User: A phenylalanine sits at the very tip of this target, the energy transducer TonB from Rhodanobacteraceae. How does this 92-residue minibinder meet it?

Target: MSVAATPTPPAPPAAPVDIAPSQDISYNNRQPPRYPISAVRQHQQGTVYLLVLVSPDGSVQDVKVDQSSGYRDLDRAAIEAARKWKFNPGSQDGKPVGGWVKVPVQFKLSDLGF

Starting binder: SSLARKLFRLFLDLLTFDPDGDDAEDMERQMERVYREIQANSDDPRAREFFRQIRAFFFALADNEDEEIDEDLDDEMQDLLTELRRVAREEQ

Modelled complex:
């Protein structure tokens, strides 16, 4: 990331929270990403690390790629999947709060049945 | 056992099929075996449509050796993979 002009300040640092937002499979539905057919045919595998901004109601407000898989198609598939996920929000003083959570998204051909 | 599982397996084999290096005659024989079963054991419009899509994809691969699969075909095949996987699991 770079800026060519006066930098726009980043979002303020998150205030300390009692419990940070998290993804919990027993509490939320997490649909796996759709594996692009072109990626299957090219034997592309790997992990995309996402930063997901979770709102206080557990929905997804924003998704950024923290670390690329090395394949654009896999990165896009991971982002599209994450936009549909629901998370457990954080908590501060007993109230739900949002925040950023890091989520690894793995693409393995064996998961398709290979 | 089920016809949906056979269609799913056929599609998985097709997804990794390389028309330049793999035996197209063997793939065609596999497709013909599944087709005969569709005709003999079930008049299931869903199974016929799955097979039609799989077969169309096979010929698209054979005709388009030097080009990438376009986005519309990729999307269509992703939908097929998702639906066929779901149906094959339900028939277990």
């Amino acid at each position: 990331m770079s800026v060519a002009a006066t930098p726009t300040p980043p979002a303020p640092p998150a205030a300390p929270v009692d419990i940070a937002p998290s993804q919990d499979i027993s509490y939320n539905n997490r649909q796996p990403p759709r594996y692009p057919i072109s990626a299957v045919r090219q034997h592309q595998q790997g992990t995309v690390y996402l930063l997901v901004l979770v709102s206080p109601d557990g929905s997804v407000q924003d998704v950024k790629v923290d670390q690329s898989s090395g394949y654009r198609d896999l990165d896009r598939a991971a982002i599209e999947a994450a936009r549909k996920w629901k998370f457990n929000p954080g908590s501060q003083d007993g109230k739900p709060v949002g925040g950023w959570v890091k989520v690894p998204v793995q693409f393995k051909l064996s998961d398709l049945g290979f | 056992s089920s016809l949906a599982r056979k269609l799913f397996r056929l599609f998985l084999d097709l997804l990794t099929f390389d028309p330049d290096g793999d035996d197209a005659e063997d793939m065609e024989r596999q497709m013909e075996r599944v087709y005969r079963e569709i005709q003999a054991n079930s008049d299931d419009p869903r199974a016929r449509e799955f097979f039609r899509q799989i077969r169309a994809f096979f010929f698209a691969l054979a005709d388009n050796e030097d080009e990438e699969i376009d986005e519309d075909l990729d999307d269509e095949m992703q939908d097929l993979l998702t639906e066929l996987r779901r149906v094959a699991r339900e028939e277990q």

Model: All structures and binding outcomes here are computed predictions, not measurements. The binder's first helix lies against that residue, Phe114, and TonB's Ile37, Val40 and Arg41. Its third helix reaches Arg41, while its fourth covers TonB's Arg34 through Ser38, plus Leu112.

User: What do F8V, Q78M and D79Y together do to affinity?

Model: Binder Phe8 grazes TonB's Leu112, Gln78 lies along Arg34 through Ile37, and both Gln78 and Asp79 bond to Arg34. Predicted affinity falls. No reliable pose emerges, but losing a hydrogen bond and a salt bridge to that arginine may contribute.

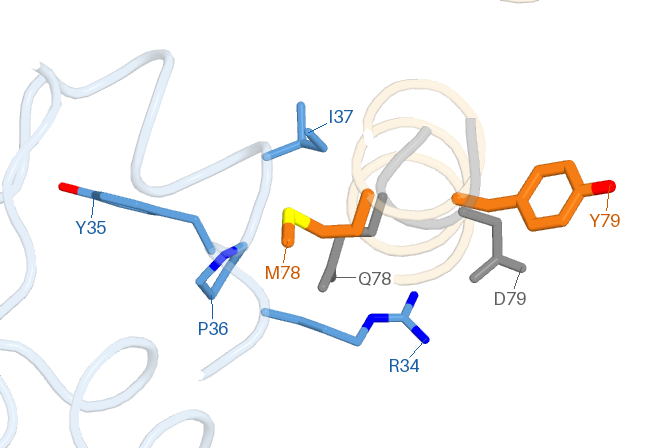
Q78M and D79Y are overlaid on the parent pose near TonB's Arg34 through Ile37, with old side chains gray, new ones orange and target residues blue. Each close-up shows one of several predicted models, with close polar atoms joined by dashes; the text goes by what most predictions agree on, which may be fewer bonds.

User: Is L81F an improvement over the parent sequence?

Model: Leu81, in the fourth helix, rests against TonB's Leu112. The replacement is a predicted step backward, with no dependable pose. The ring may be too bulky.

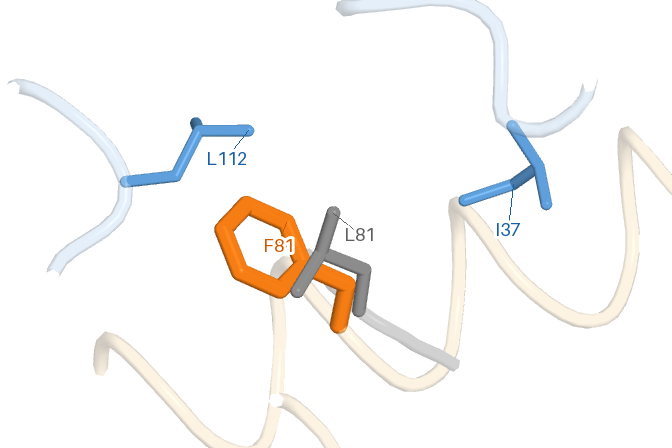
L81F is shown beside TonB's Ile37 and Leu112.

User: How does L61Q look for binding?

Model: Leu61 is the third helix's contact with TonB's Arg41. Modelled binding deteriorates sharply. Placement is uncertain, though a polar amide may suit the arginine's hydrocarbon stem poorly.

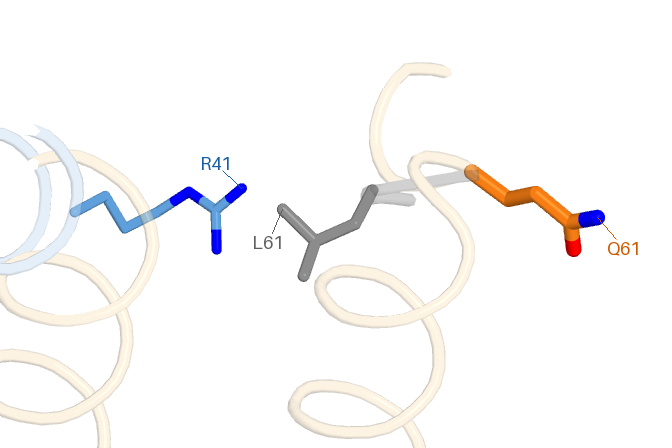
L61Q is overlaid on the parent pose beside TonB's Arg41.

User: What do F8M, R55S and Q78T do to affinity?

Model: Binder Phe8 skims TonB's Leu112, Gln78 bonds to Arg34, and third-helix Arg55 has no steady target partner. Expected affinity drops. Without a trustworthy pose, the cause is unclear.

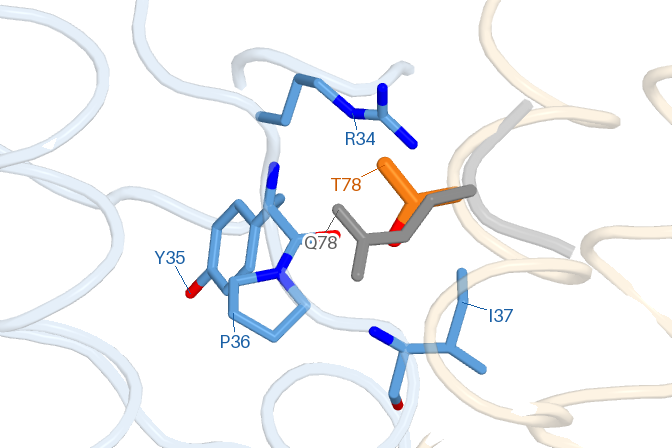
Q78T is overlaid on the parent pose near TonB's Arg34 through Ile37.

User: Is Q78A alone an improvement?

Model: It removes the side chain lying along TonB's Arg34 through Ile37, and the prediction is a step backward. No pose is convincing; alanine may be too small to cover that stretch.

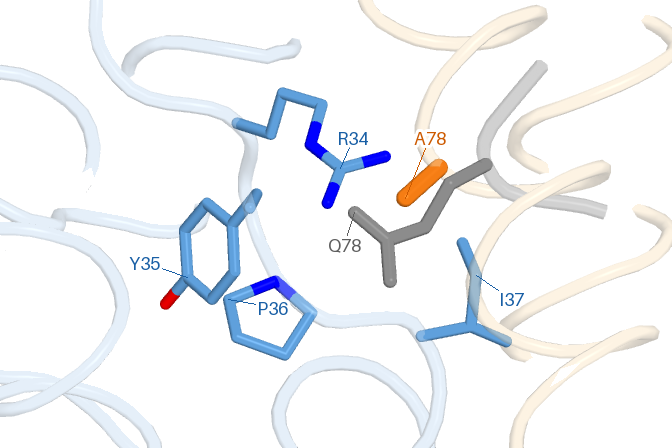
Q78A is shown beside TonB's Arg34 through Ile37.

User: How do F8M, T16Q and Q78T look?

Model: In the still unchanged parent sequence, Phe8 grazes TonB's Leu112, Thr16 touches Phe114 and Gln78 bonds to Arg34. Predicted binding improves greatly, and this design becomes the parent sequence.

Binder Gln16 keeps the Phe114 contact and hydrogen bonds to TonB's His43 and Val40 backbone. Thr78 fits against TonB's Arg34 and Pro36 and bonds to the Ile37 backbone, while Met8 only brushes Leu112. Binder Leu81 and Thr82 gain contacts as Leu15, Phe17 and Leu61 lose some. F8M and Q78T fare worse alongside R55S, so glutamine's longer reach may be decisive, although R55S could itself be harmful.

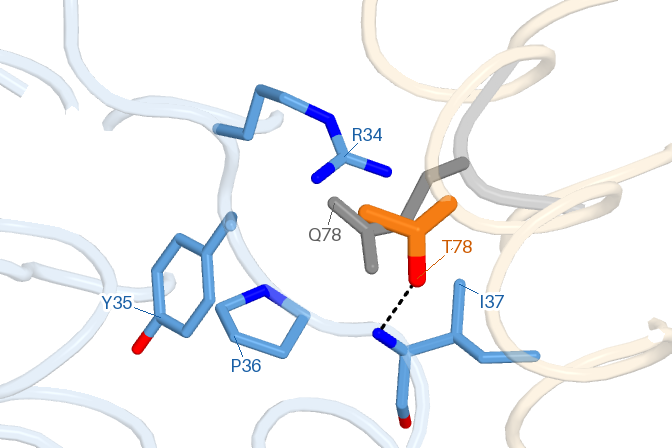
Q78T is shown beside TonB's Arg34 through Ile37.

User: What do L61W, M77Y and T78Y do to affinity?

Model: Binder Leu61 now just skims TonB's Arg41, while Met77 and Thr78 engage Ile37. Computed affinity plunges, leaving no credible pose. Three large rings may overcrowd the interface.

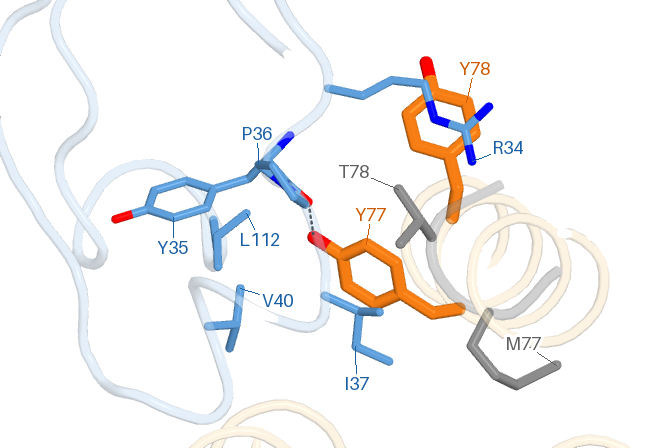
M77Y and T78Y are shown near TonB's Arg34 through Ile37, Val40 and Leu112.

User: Is T82A an improvement over the parent sequence?

Model: Thr82, in the fourth helix, leans on TonB's Arg34. The replacement is a predicted improvement and is carried forward. Ala82 only grazes Arg34, binder Arg89 gains a hydrogen bond to TonB's Asn29 backbone, and binder Asp75 loses a backbone hydrogen bond with Arg34. A smaller side chain may let the helix settle better.

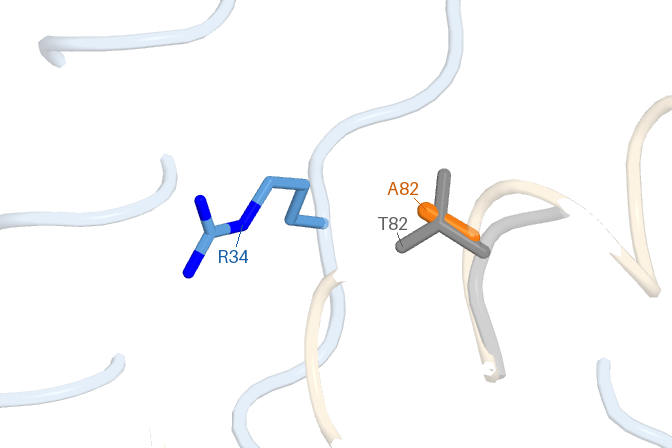
T82A is shown beside TonB's Arg34.

User: How do L12W, Q16N and R85W look?

Model: Binder Leu12 covers TonB's Leu112 through Phe114, Gln16 bonds to His43, and Arg85 touches Pro32 and Leu112. Modelled binding is far poorer. Both tryptophans find contacts, but Trp12 leaves TonB's Leu112 and Gly113, Asn16 leaves Phe114, and binder Asp75 loses its salt bridge to Arg34. The added bulk may disturb the fit.

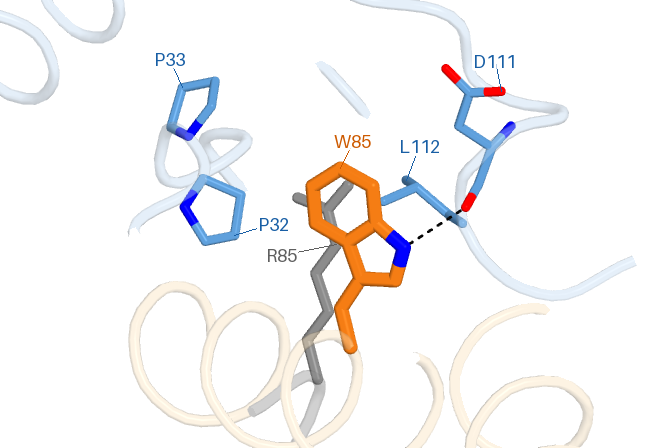
R85W is shown beside TonB's Pro32, Pro33, Asp111 and Leu112.

User: What does L81V do to affinity?

Model: Binder Leu81 here lightly touches TonB's Tyr35, Ile37, Val40 and Leu112. Valine greatly reduces predicted affinity, with no settled pose. Since phenylalanine also fares worse, leucine's particular shape probably matters.

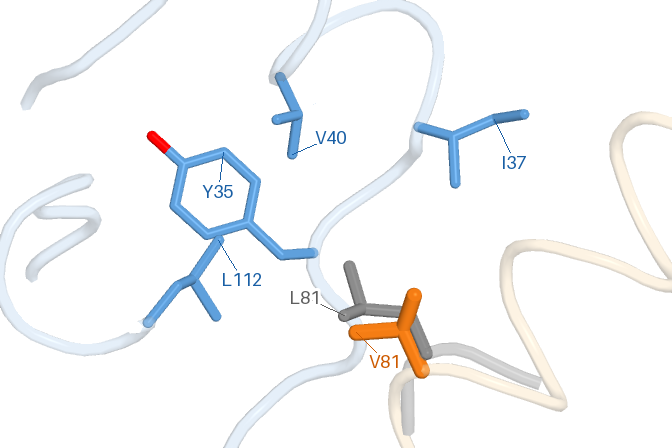
L81V is overlaid on the parent pose near TonB's Tyr35, Ile37, Val40 and Leu112.

User: Is L12R an improvement?

Model: Leu12, in the first helix, supports TonB's tail, Leu112 through Phe114. The prediction is a large step backward. Arg12 bonds to TonB's Gly113 backbone, but neither it nor Met8 packs against Leu112, and binder Leu15 and Ile69 lose their packing with Arg41. New polar contacts apparently cannot repay the lost nonpolar ones.

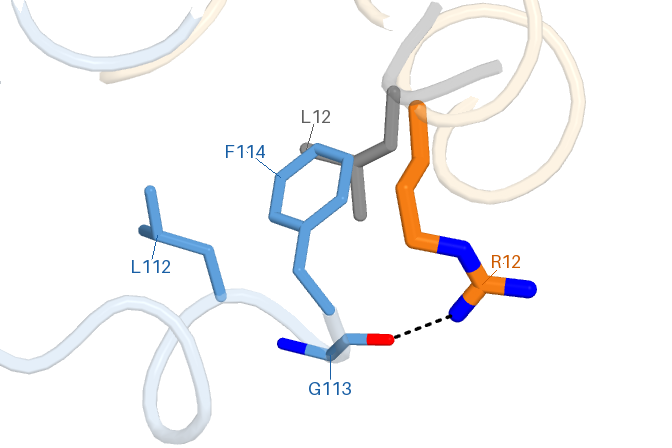
L12R is shown beside TonB's Leu112, Gly113 and Phe114.

User: How do R9F, L15F and R89E look?

Model: Binder Arg9 and Arg89 bond to TonB's backbone at Gly113 and Asn29 respectively, and Leu15 nestles against Ile37, Val40 and Arg41. Expected binding deteriorates badly, without a reliable pose. Lost hydrogen bonds or crowding could be responsible.

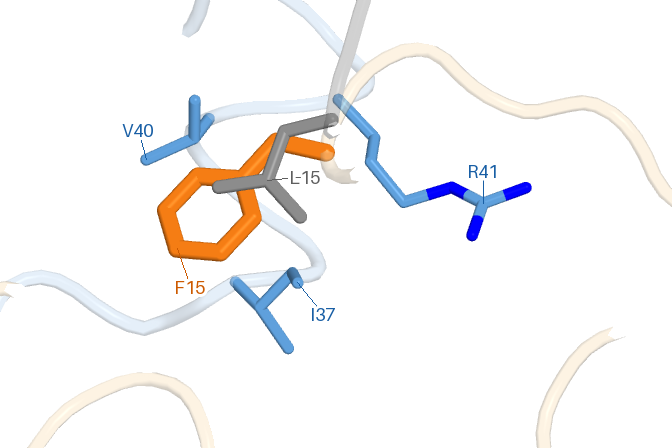
L15F is shown beside TonB's Ile37, Val40 and Arg41.

User: What do L12F, Q16Y and I69E do to affinity?

Model: Binder Leu12 holds TonB's tail, Gln16 meets His43 and Phe114, and Ile69, in a binder loop, touches Arg41. Predicted affinity falls steeply. No clear pose emerges, so the rings' effects cannot be separated from those of the new charge.

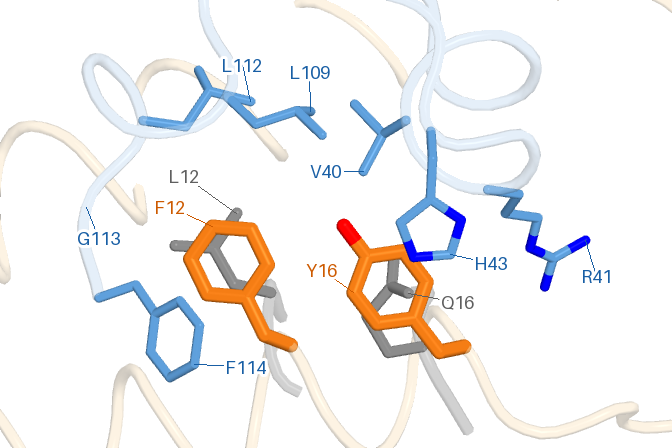
Q16Y and L12F are shown near TonB's Val40, His43, Leu112 and Phe114.

User: Is L14E an improvement?

Model: Leu14, in the first helix, hardly reaches TonB's Arg41. The design is a major predicted setback with no dependable pose. Target contacts do not explain this; the charge may disrupt the binder's own packing.

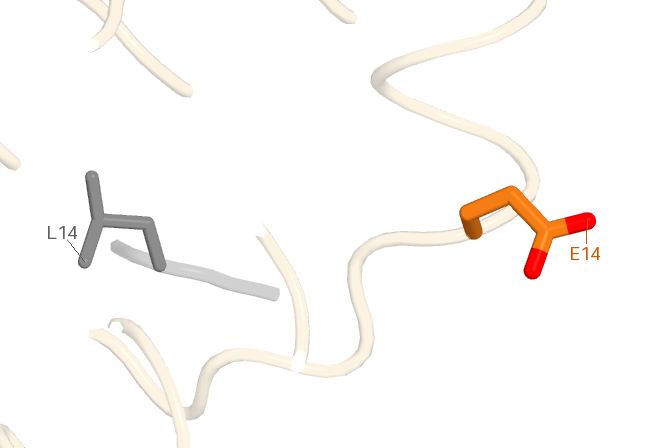
L14E is overlaid on the parent pose, with no target residue close enough to draw.

User: How does T78F look?

Model: Binder Thr78 sits against TonB's Arg34 and Pro36 and bonds to the Ile37 backbone. Computed binding is much poorer, and placement is uncertain. Phenylalanine lacks the hydroxyl and probably needs too much room.

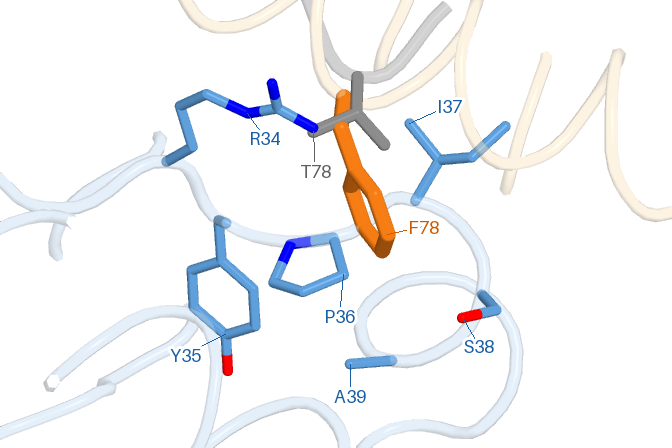
T78F is overlaid on the parent pose near TonB's Arg34 through Ala39.

User: What does Q16M do to affinity?

Model: Binder Gln16 bonds to TonB's His43 and touches Phe114. Predicted affinity is about the same, so the parent sequence stays. Met16 lies against TonB's Val40, His43 and Phe114, while binder Arg89 loses its bond to Asn29. Packing by a similarly long side chain seems able to replace hydrogen bonding.

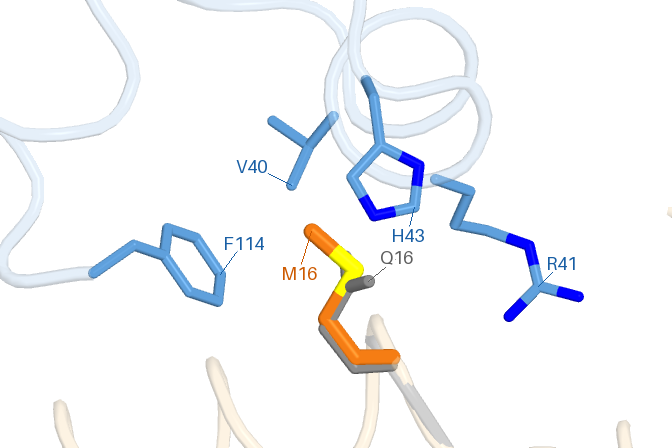
Q16M is shown beside TonB's Val40, Arg41, His43 and Phe114.

User: Is R85Y an improvement?

Model: Arg85, in the fourth helix, touches TonB's Pro32 and Leu112. The replacement improves predicted binding and joins the parent sequence. Tyr85 rests on Leu112, and binder Ala82 now packs against TonB's Arg34. A neutral ring may suit the leucine better than a charged group does.

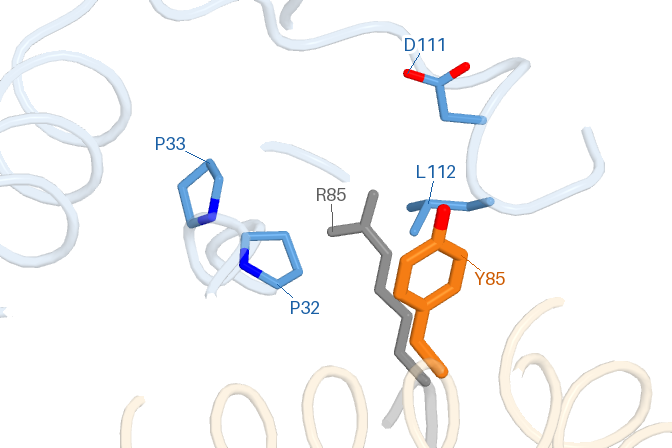
R85Y is shown beside TonB's Pro32, Pro33, Asp111 and Leu112.

User: How does L81F look on this parent sequence?

Model: Binder Leu81 now sits against TonB's Ile37 and Leu112. Modelled binding deteriorates sharply. Phe81 keeps both partners, but binder Leu15 loses its backbone hydrogen bond with TonB's Arg41, suggesting that the ring shifts the interface.

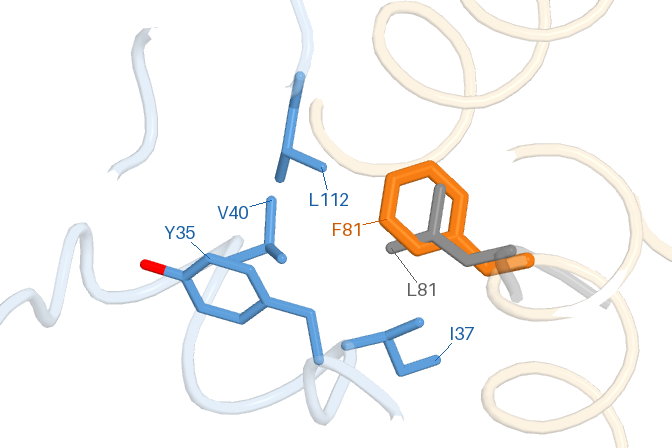
L81F is shown beside TonB's Tyr35, Ile37, Val40 and Leu112.

User: Which design is best overall, and what does this target want?

Model: The best carries F8M, T16Q, Q78T, T82A and R85Y. It is predicted to bind far better than the start, with moderate confidence in its interface.

Final binder: SSLARKLMRLFLDLLQFDPDGDDAEDMERQMERVYREIQANSDDPRAREFFRQIRAFFFALADNEDEEIDEDLDDEMTDLLAELYRVAREEQ

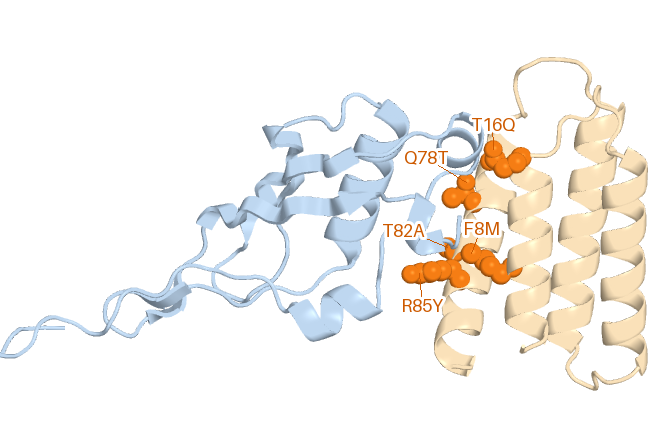
The final complex shows TonB in pale blue and the binder in pale orange, with side chains that differ from the start as orange spheres.

The predictions favor a nonpolar center of moderate bulk: binder Leu12, Leu15, Met77 and Leu81 against TonB's Ile37, Val40, Leu112 and Phe114. Around it, they favor a long, flexible glutamine or methionine at binder position 16 facing His43, alanine at 82, and tyrosine at 85 on Leu112. Binder Thr78 bonds to TonB's Ile37 backbone, though its benefit is never isolated, and binder Asp75 and Asp79 pair with TonB's Arg34.

They disfavor arginine at binder position 12, glutamate at 14, glutamine at 61, alanine or phenylalanine at 78, and valine or phenylalanine at 81. Every design adding aromatic rings to the center has poorer predicted binding, so a close fit appears to matter more there than size.